Engineer: The target is a Bacillus thioredoxin, with the sequence MPVYRVTDMNFNESVFRGTTPVLVEFTAGWCKPCKELASIIEKISDDKKEEAEFYIADVDECYAIAAKYRITALPTVIVFKDGQQISKHEGLATREKLLELLGV

The starting design is a 63-residue minibinder: NLEDLSLDELYALFMLLMRLRHEARARERAGSGGAAEVARRMADFYRRAMEAVQAQIDRLRRQ

The two are predicted to dock like this:
Amino acid sequence: MPVYRVTDMNFNESVFRGTTPVLVEFTAGWCKPCKELASIIEKISDDKKEEAEFYIADVDECYAIAAKYRITALPTVIVFKDGQQISKHEGLATREKLLELLGV
Amino acid sequence: NLEDLSLDELYALFMLLMRLRHEARARERAGSGGAAEVARRMADFYRRAMEAVQAQIDRLRRQ
């Protein structure tokens, strides 16, 4: 199952809707390592769908959000909980690292 | 020469290029004919520059 995409228009509504952790991968269509990380995130999403929510934010579709959170490299993962950024990771990551960032 | 930049400089350049690309894409959507075509080419140039900056960031992180 694919991870849902967010844009500048719906990011806040999507990411701050609930109380579980939300993982967002900042990506771009031209970013090859982003695709590798997205595959790992999709597998976690299948396992942890009741414990966390997962989104992708393409910086070409989500520029205002990418600028607000100072995305300086791709891929970048930010975890949000209760309206707050609780962790940020730049570059590729293992499943174990992503679970650590999520706190699950 | 990207190889001479620090990670901090590469991060700043990435954010600058992201903004320039965003602005170029906005000009492309707002314009027509030759102006839109120039803006599209500039957006493509900024994308290629971002790819190069990202590749250098990745290289430095592997060291």
């Amino acid at each position: 199952m694919p991870v849902y995409r967010v844009t500048d228009m719906n990011f806040n509504e999507s990411v701050f809707r609930g109380t579980t952790p939300v993982l967002v991968e900042f990506t771009a269509g031209w970013c090859k390592p982003c695709k590798e990380l997205a595959s790992i995130i999709e597998k976690i999403s299948d396992d942890k769908k009741e414990e966390a929510e997962f989104y992708i934010a393409d910086v070409d579709e989500c520029y205002a959000i990418a600028a607000k959170y100072r995305i300086t490299a791709l891929p970048t993962v930010i975890v949000f909980k209760d309206g707050q950024q609780i962790s940020k990771h730049e570059g590729l990551a293992t499943r174990e690292k992503l679970l650590e960032l999520l706190g699950v | 020469n990207l190889e001479d930049l620090s990670l901090d400089e590469l991060y700043a350049l990435f954010m600058l290029l992201m903004r320039l690309r965003h602005e170029a894409r906005a000009r492309e959507r707002a314009g027509s004919g030759g102006a839109a075509e120039v803006a599209r080419r500039m957006a493509d140039f900024y994308r290629r520059a971002m790819e190069a900056v990202q590749a250098q960031i990745d290289r430095l992180r592997r060291q």

Where does it sit?

Analyst: Its two helices cover a surface made largely of loops. Helix 1 runs across target Thr72 towards Tyr63 and Asp60, while helix 2 passes target Trp30, Ala73, Leu74 and Glu90. All structures and binding changes here are computed, and none is confirmed by measurement.

Engineer: The starting design is the current lead, and all mutations are in the binder. Predict the outcome of F14H/E51G on complex formation.

Analyst: It is predicted to be strongly disfavoured. Phe14 nestles among target Trp30, Ile71, Thr72, Ala73 and Leu74, and Glu51 rests against Trp30. The mutant has no reliable placement. Histidine brings polarity to a greasy patch and glycine can loosen a helix, so either could be responsible.

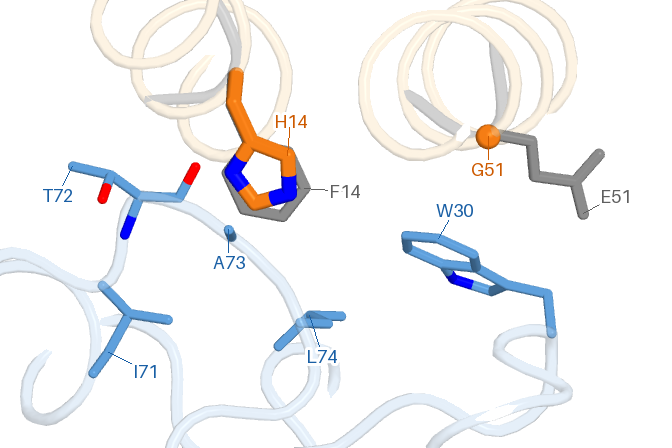
F14H/E51G overlaid on the earlier pose by target Trp30 and Ile71 to Leu74, with old side chains gray, new ones orange and target residues blue. Each close-up shows one of several predicted models, with close polar atoms joined by dashes; some don't hold up in repeat predictions, and the text doesn't count them.

Engineer: If we make R61N, do we lose affinity?

Analyst: Yes, predicted affinity falls sharply. Arg61 forms a salt bridge with target Glu90 and a hydrogen bond to its backbone. Short, neutral asparagine holds no lasting contact, the binder shifts, and its Ile57 leaves target Ala73. The arginine probably tethers this end of helix 2.

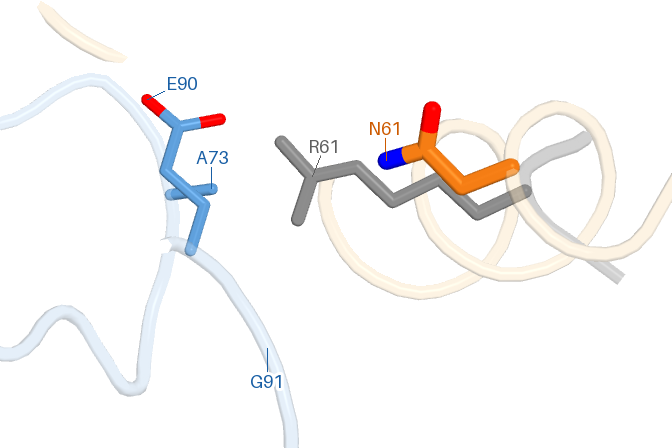
R61N with target Ala73, Glu90 and Gly91.

Engineer: Would H22I/R47F disrupt binding?

Analyst: Yes, severely, in the prediction. His22 lies against target Tyr63 and Arg47 against target Trp30, but the mutant finds no dependable binding position. Two contacts with aromatic rings change together, so neither mutation can be singled out.

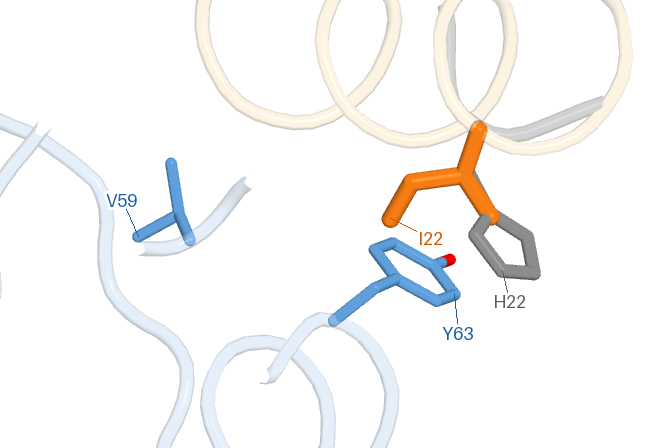
H22I overlaid on the earlier pose, with target Val59 and Tyr63.

Engineer: Does E51Q favour binding or disfavour it?

Analyst: Neither, the prediction suggests. Glutamine has glutamate's shape and touches target Trp30 just as it does, so the charge seems dispensable. We keep Glu51.

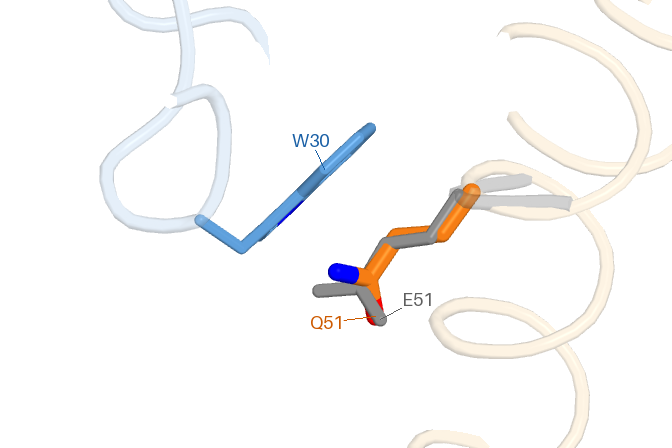
E51Q beside target Trp30.

Engineer: What does A35E do to complex formation?

Analyst: It is predicted to leave it essentially unaffected. Position 35, in helix 2, has no persistent contact with the target as either alanine or glutamate. The current lead stands.

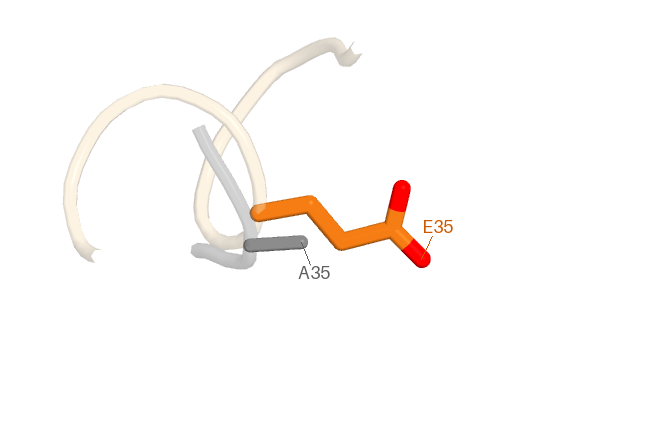
A35E, with no target residue near enough to draw.

Engineer: Do we lose affinity with M18V?

Analyst: Yes, a large drop is predicted. Met18, in helix 1, spans target Val59, Tyr63 and Ala66. Valine reaches only Tyr63, and binder Gln54 also loses target Ala73. Being hydrophobic is apparently not enough without methionine's reach.

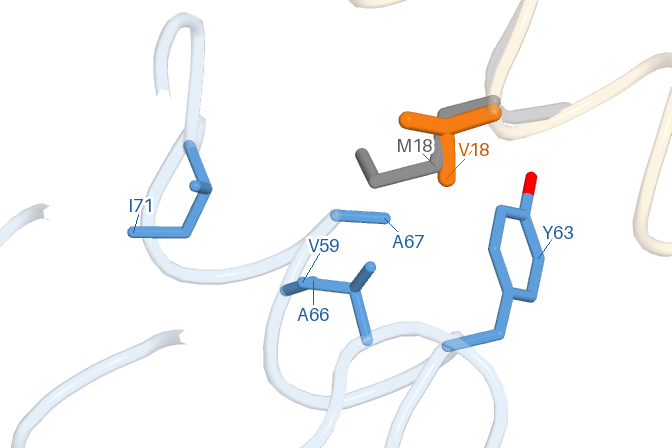
M18V among target Val59, Tyr63, Ala66, Ala67 and Ile71.

Engineer: Would R47M disrupt binding?

Analyst: No, it is predicted to enhance binding, and this mutant becomes the current lead. Both residues lean on target Trp30 from helix 2, so the contacts alone don't explain the gain. Methionine may suit the indole ring by offering a flexible nonpolar surface with no charge to shield from water.

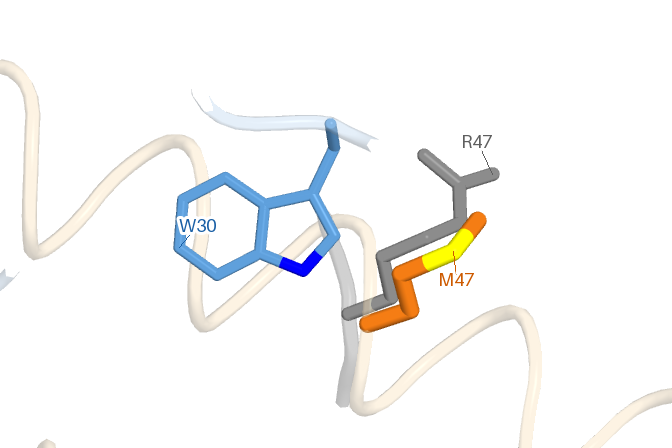
R47M beside target Trp30.

Engineer: Does M47F/R61E favour binding or disfavour it?

Analyst: It heavily disfavours predicted binding. Met47 touches target Trp30 and Arg61 pairs with target Glu90, whereas the mutant cannot be placed with confidence. Glutamate would face a like charge, which fits the R61N result, but the rigid phenylalanine may contribute too.

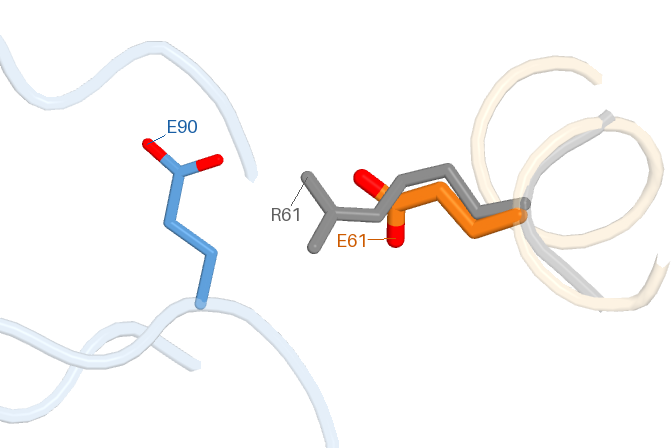
R61E overlaid on the earlier pose, with target Glu90.

Engineer: Predict the outcome of R25K.

Analyst: Complex formation is expected to stay much the same. In the current lead, Arg25 of helix 1 forms salt bridges with target Asp60 and Glu61, presses on Asp60 and hydrogen bonds to its backbone. Lysine keeps only the Asp60 salt bridge, which suggests that this pairing is enough. Arg25 stays.

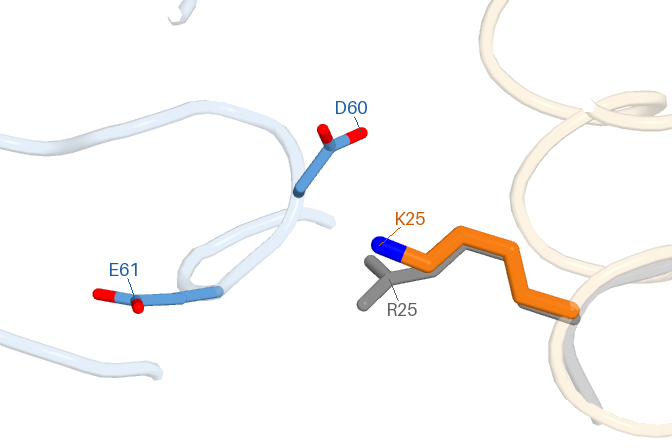
R25K with target Asp60 and Glu61.

Engineer: If we make M18W, does affinity fall?

Analyst: Yes, steeply, by the prediction. Methionine's fit against target Val59, Tyr63 and Ala66 gives way to an uncertain placement of the whole binder. Valine seems too short and tryptophan is probably too bulky, pointing to a site that needs a long, slim chain.

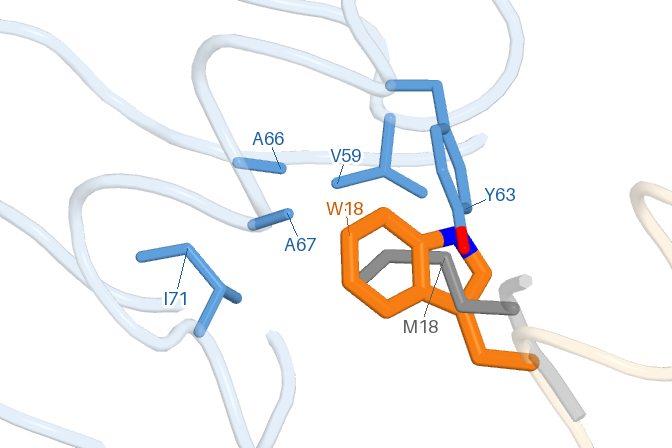
M18W among target Val59, Tyr63, Ala66, Ala67 and Ile71.

Engineer: Would R19Y disrupt binding?

Analyst: No, predicted binding looks undisturbed. Arginine and tyrosine both rest on target Tyr63 from helix 1, and either can offer a flat group to a ring. With no clear gain, we retain Arg19.

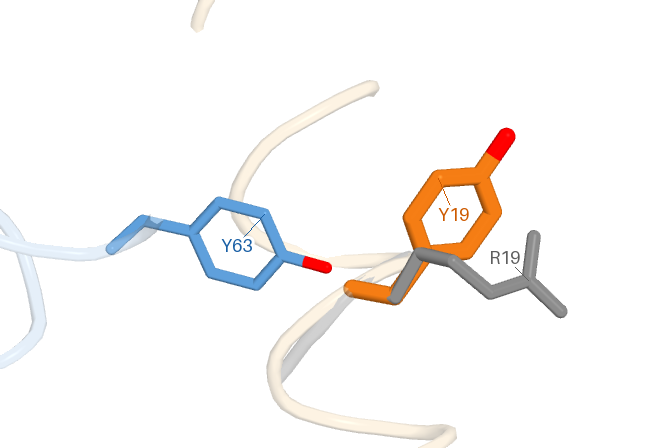
R19Y beside target Tyr63.

Engineer: Does E51Y favour binding or disfavour it?

Analyst: It is predicted to disfavour it. Tyrosine still meets target Trp30, as glutamate does, but binder Gln54 loses Trp30 and binder Ile57 loses target Ala73. Since glutamine is tolerated, the ring's bulk is the likelier problem, perhaps nudging helix 2 away.

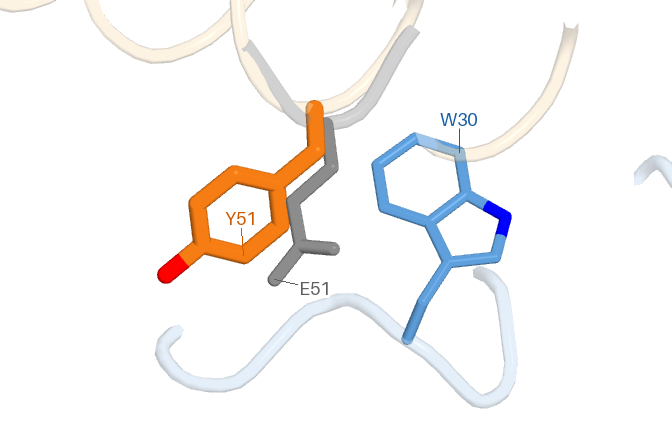
E51Y beside target Trp30.

Engineer: How does Y11M/E51Q affect complex formation?

Analyst: Little change is predicted. Methionine takes over Tyr11's contact with target Thr72. Gln51 keeps glutamate's contact with target Trp30 and adds a hydrogen bond to its backbone, yet the pair brings no evident benefit. Neither mutation is carried forward.

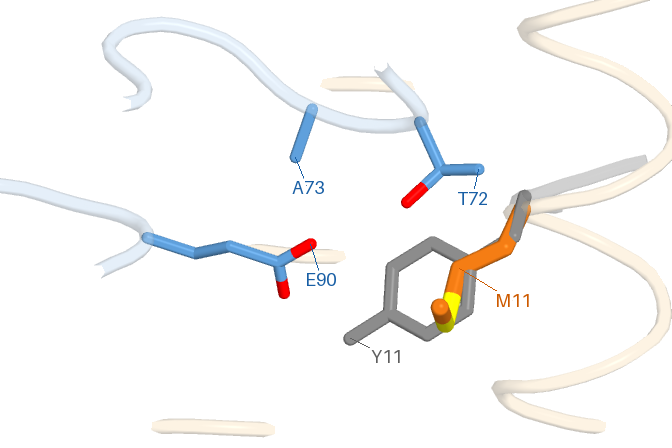
Y11M with target Thr72, Ala73 and Glu90.

Engineer: If we make F14L/E51L, do we lose affinity?

Analyst: Yes, the computed loss is large. The current lead has Phe14 between target Trp30 and the Ile71 to Leu74 loop, with Glu51 also on Trp30. The mutant settles into no convincing arrangement. Leucine may fill the ring's space poorly, although Leu51 could share the blame.

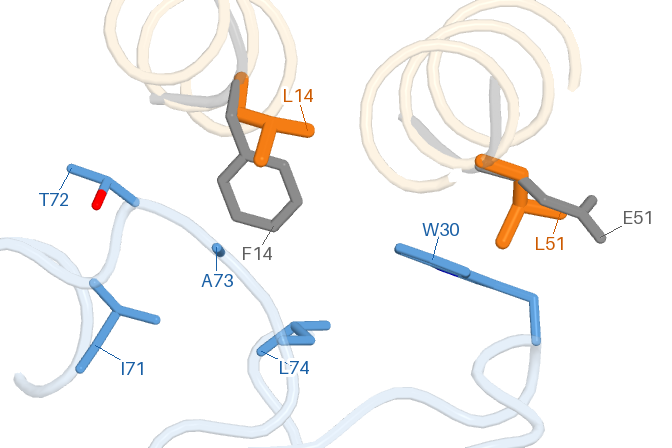
F14L/E51L overlaid on the earlier pose, with target Trp30 and Ile71 to Leu74.

Engineer: Would R21W disrupt binding?

Analyst: Yes, it is predicted to disrupt it badly. Arg21, in helix 1, makes a salt bridge with target Asp60. Tryptophan instead lies against target Trp30, Val59 and Asp60, while binder Phe14 loses target Trp30 and Ile71, and binder Arg25 loses its hydrogen bond to the Asp60 backbone. The new packing apparently cannot repay the lost charge pair and the disturbed neighbours.

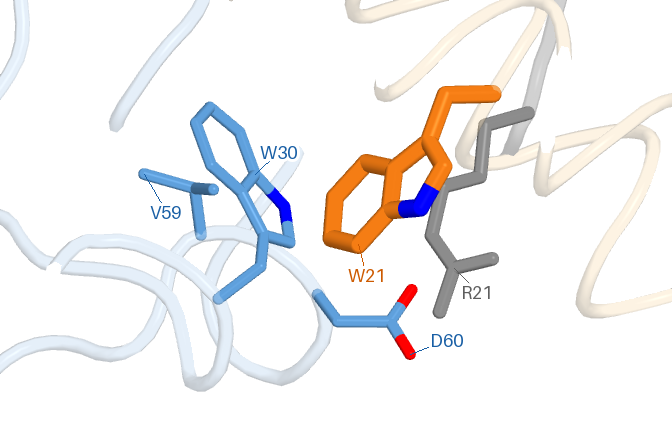
R21W with target Trp30, Val59 and Asp60.

Engineer: Does F14W/E51M favour binding or disfavour it?

Analyst: It strongly disfavours it in the model. Trp14 keeps phenylalanine's contacts with target Ile71 to Leu74 but misses target Trp30, which Met51 touches as glutamate does. Binder Gln54 also loses Trp30, and binder Ile57 loses target Ala73. The larger ring may prise the surfaces apart, but its effect cannot be separated from that of Met51.

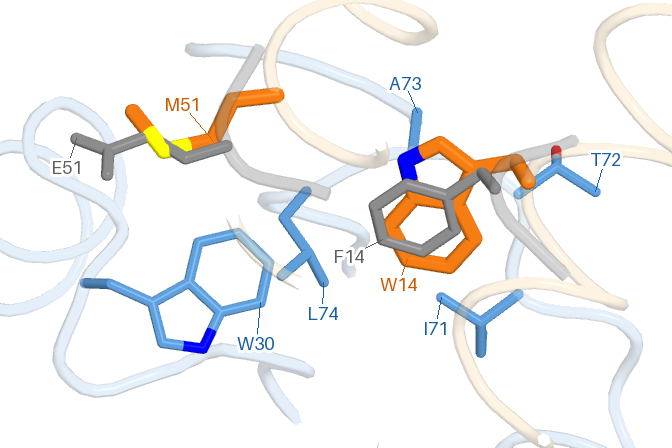
F14W/E51M with target Trp30 and Ile71 to Leu74.

Engineer: Predict the outcome of M18T/E51A.

Analyst: Complex formation is predicted to be far less favourable. Met18's contacts with target Val59, Tyr63 and Ala66 vanish, as does Glu51's with target Trp30, and the binder sits in a different position. Short, polar threonine fits the trouble seen with valine, though alanine removes a contact as well.

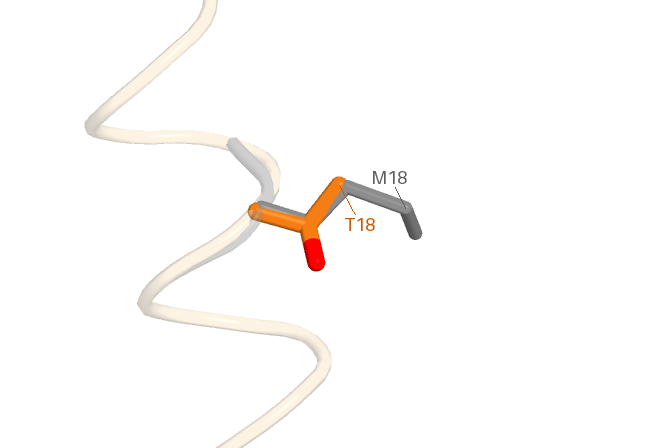
M18T with the old binder overlaid on the new pose and no target residue near enough to draw.

Engineer: Do we lose affinity with H22V?

Analyst: Yes, modelled affinity drops a long way. Valine touches target Tyr63 as histidine does, but elsewhere binder Phe14 loses target Ile71, Arg25 its hydrogen bond to the target Asp60 backbone, and Gln54 its contact with target Trp30. Histidine's flat ring may seat helix 1 better than a branched side chain, which would also fit the earlier mutant containing H22I.

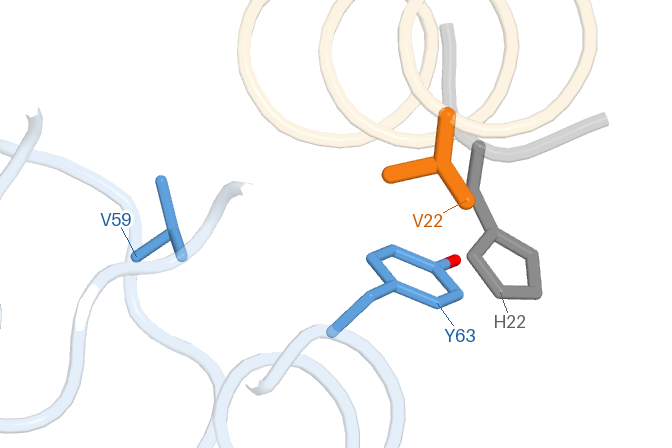
H22V with target Val59 and Tyr63.

Engineer: Would Q54N/A55E disrupt binding?

Analyst: No, it enhances predicted binding and becomes the current lead. Like Gln54, Asn54 lies against target Trp30 and Leu74 and hydrogen bonds to the Leu74 backbone, though it gives up target Ala73. Position 55 has no sustained target contact before or after. Over in helix 1, Tyr11 gains a hydrogen bond to target Glu90. The shorter amide might let the binder settle closer, but neither mutation can take the credit alone.

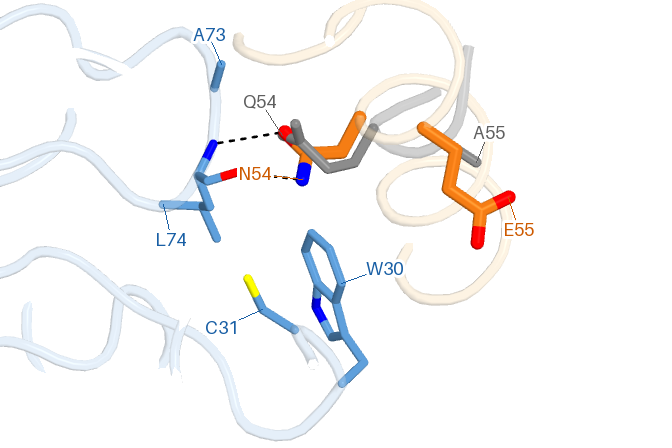
Q54N/A55E with target Trp30, Cys31, Ala73 and Leu74.

Engineer: Which design is best overall?

Analyst: The one carrying R47M/Q54N/A55E. It is predicted to bind far better than the start, with a confidently modelled interface. Its sequence is NLEDLSLDELYALFMLLMRLRHEARARERAGSGGAAEVARRMADFYMRAMEAVNEQIDRLRRQ

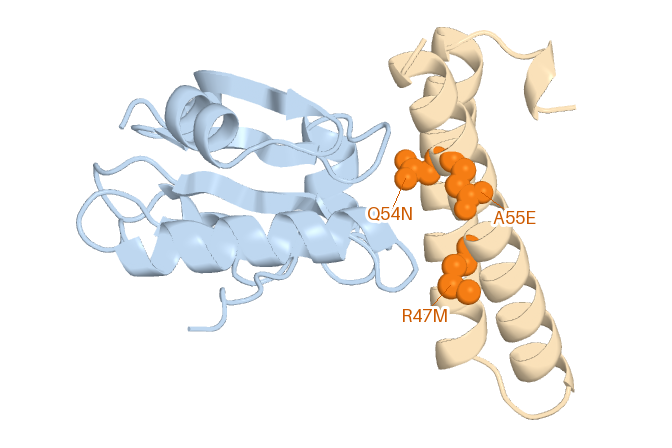
The whole final complex, with the target pale blue, the binder pale orange and side chains that differ from the start as orange spheres.

Engineer: What does this target want from a binder?

Analyst: The predictions favour a closely fitted nonpolar centre with positive charges on either side. In the centre, binder Met18 supplies a long, flexible chain for target Val59, Tyr63 and Ala66, and His22 a flat ring for Tyr63. Phe14 fits between target Trp30 and the Ile71 to Leu74 loop, although its replacements all come with a second mutation. On the flanks, binder Arg21 and either arginine or lysine at 25 pair with target Asp60, while Arg61 pairs with target Glu90.

Along helix 2, the predictions favour methionine at 47 and glutamate or glutamine at 51 against target Trp30, plus an amide at 54 for the target Leu74 backbone, best as Asn54 together with Glu55. Binder positions 19 and 35 look more forgiving, as does 11, though Tyr11 hydrogen bonds to target Glu90 in the best design.

They argue against short branched residues at binder positions 18 and 22, bulky rings at 18, 21 and 51, and giving up the long, positive side chain at 61. A new contact seems worth little here if it unseats those around it.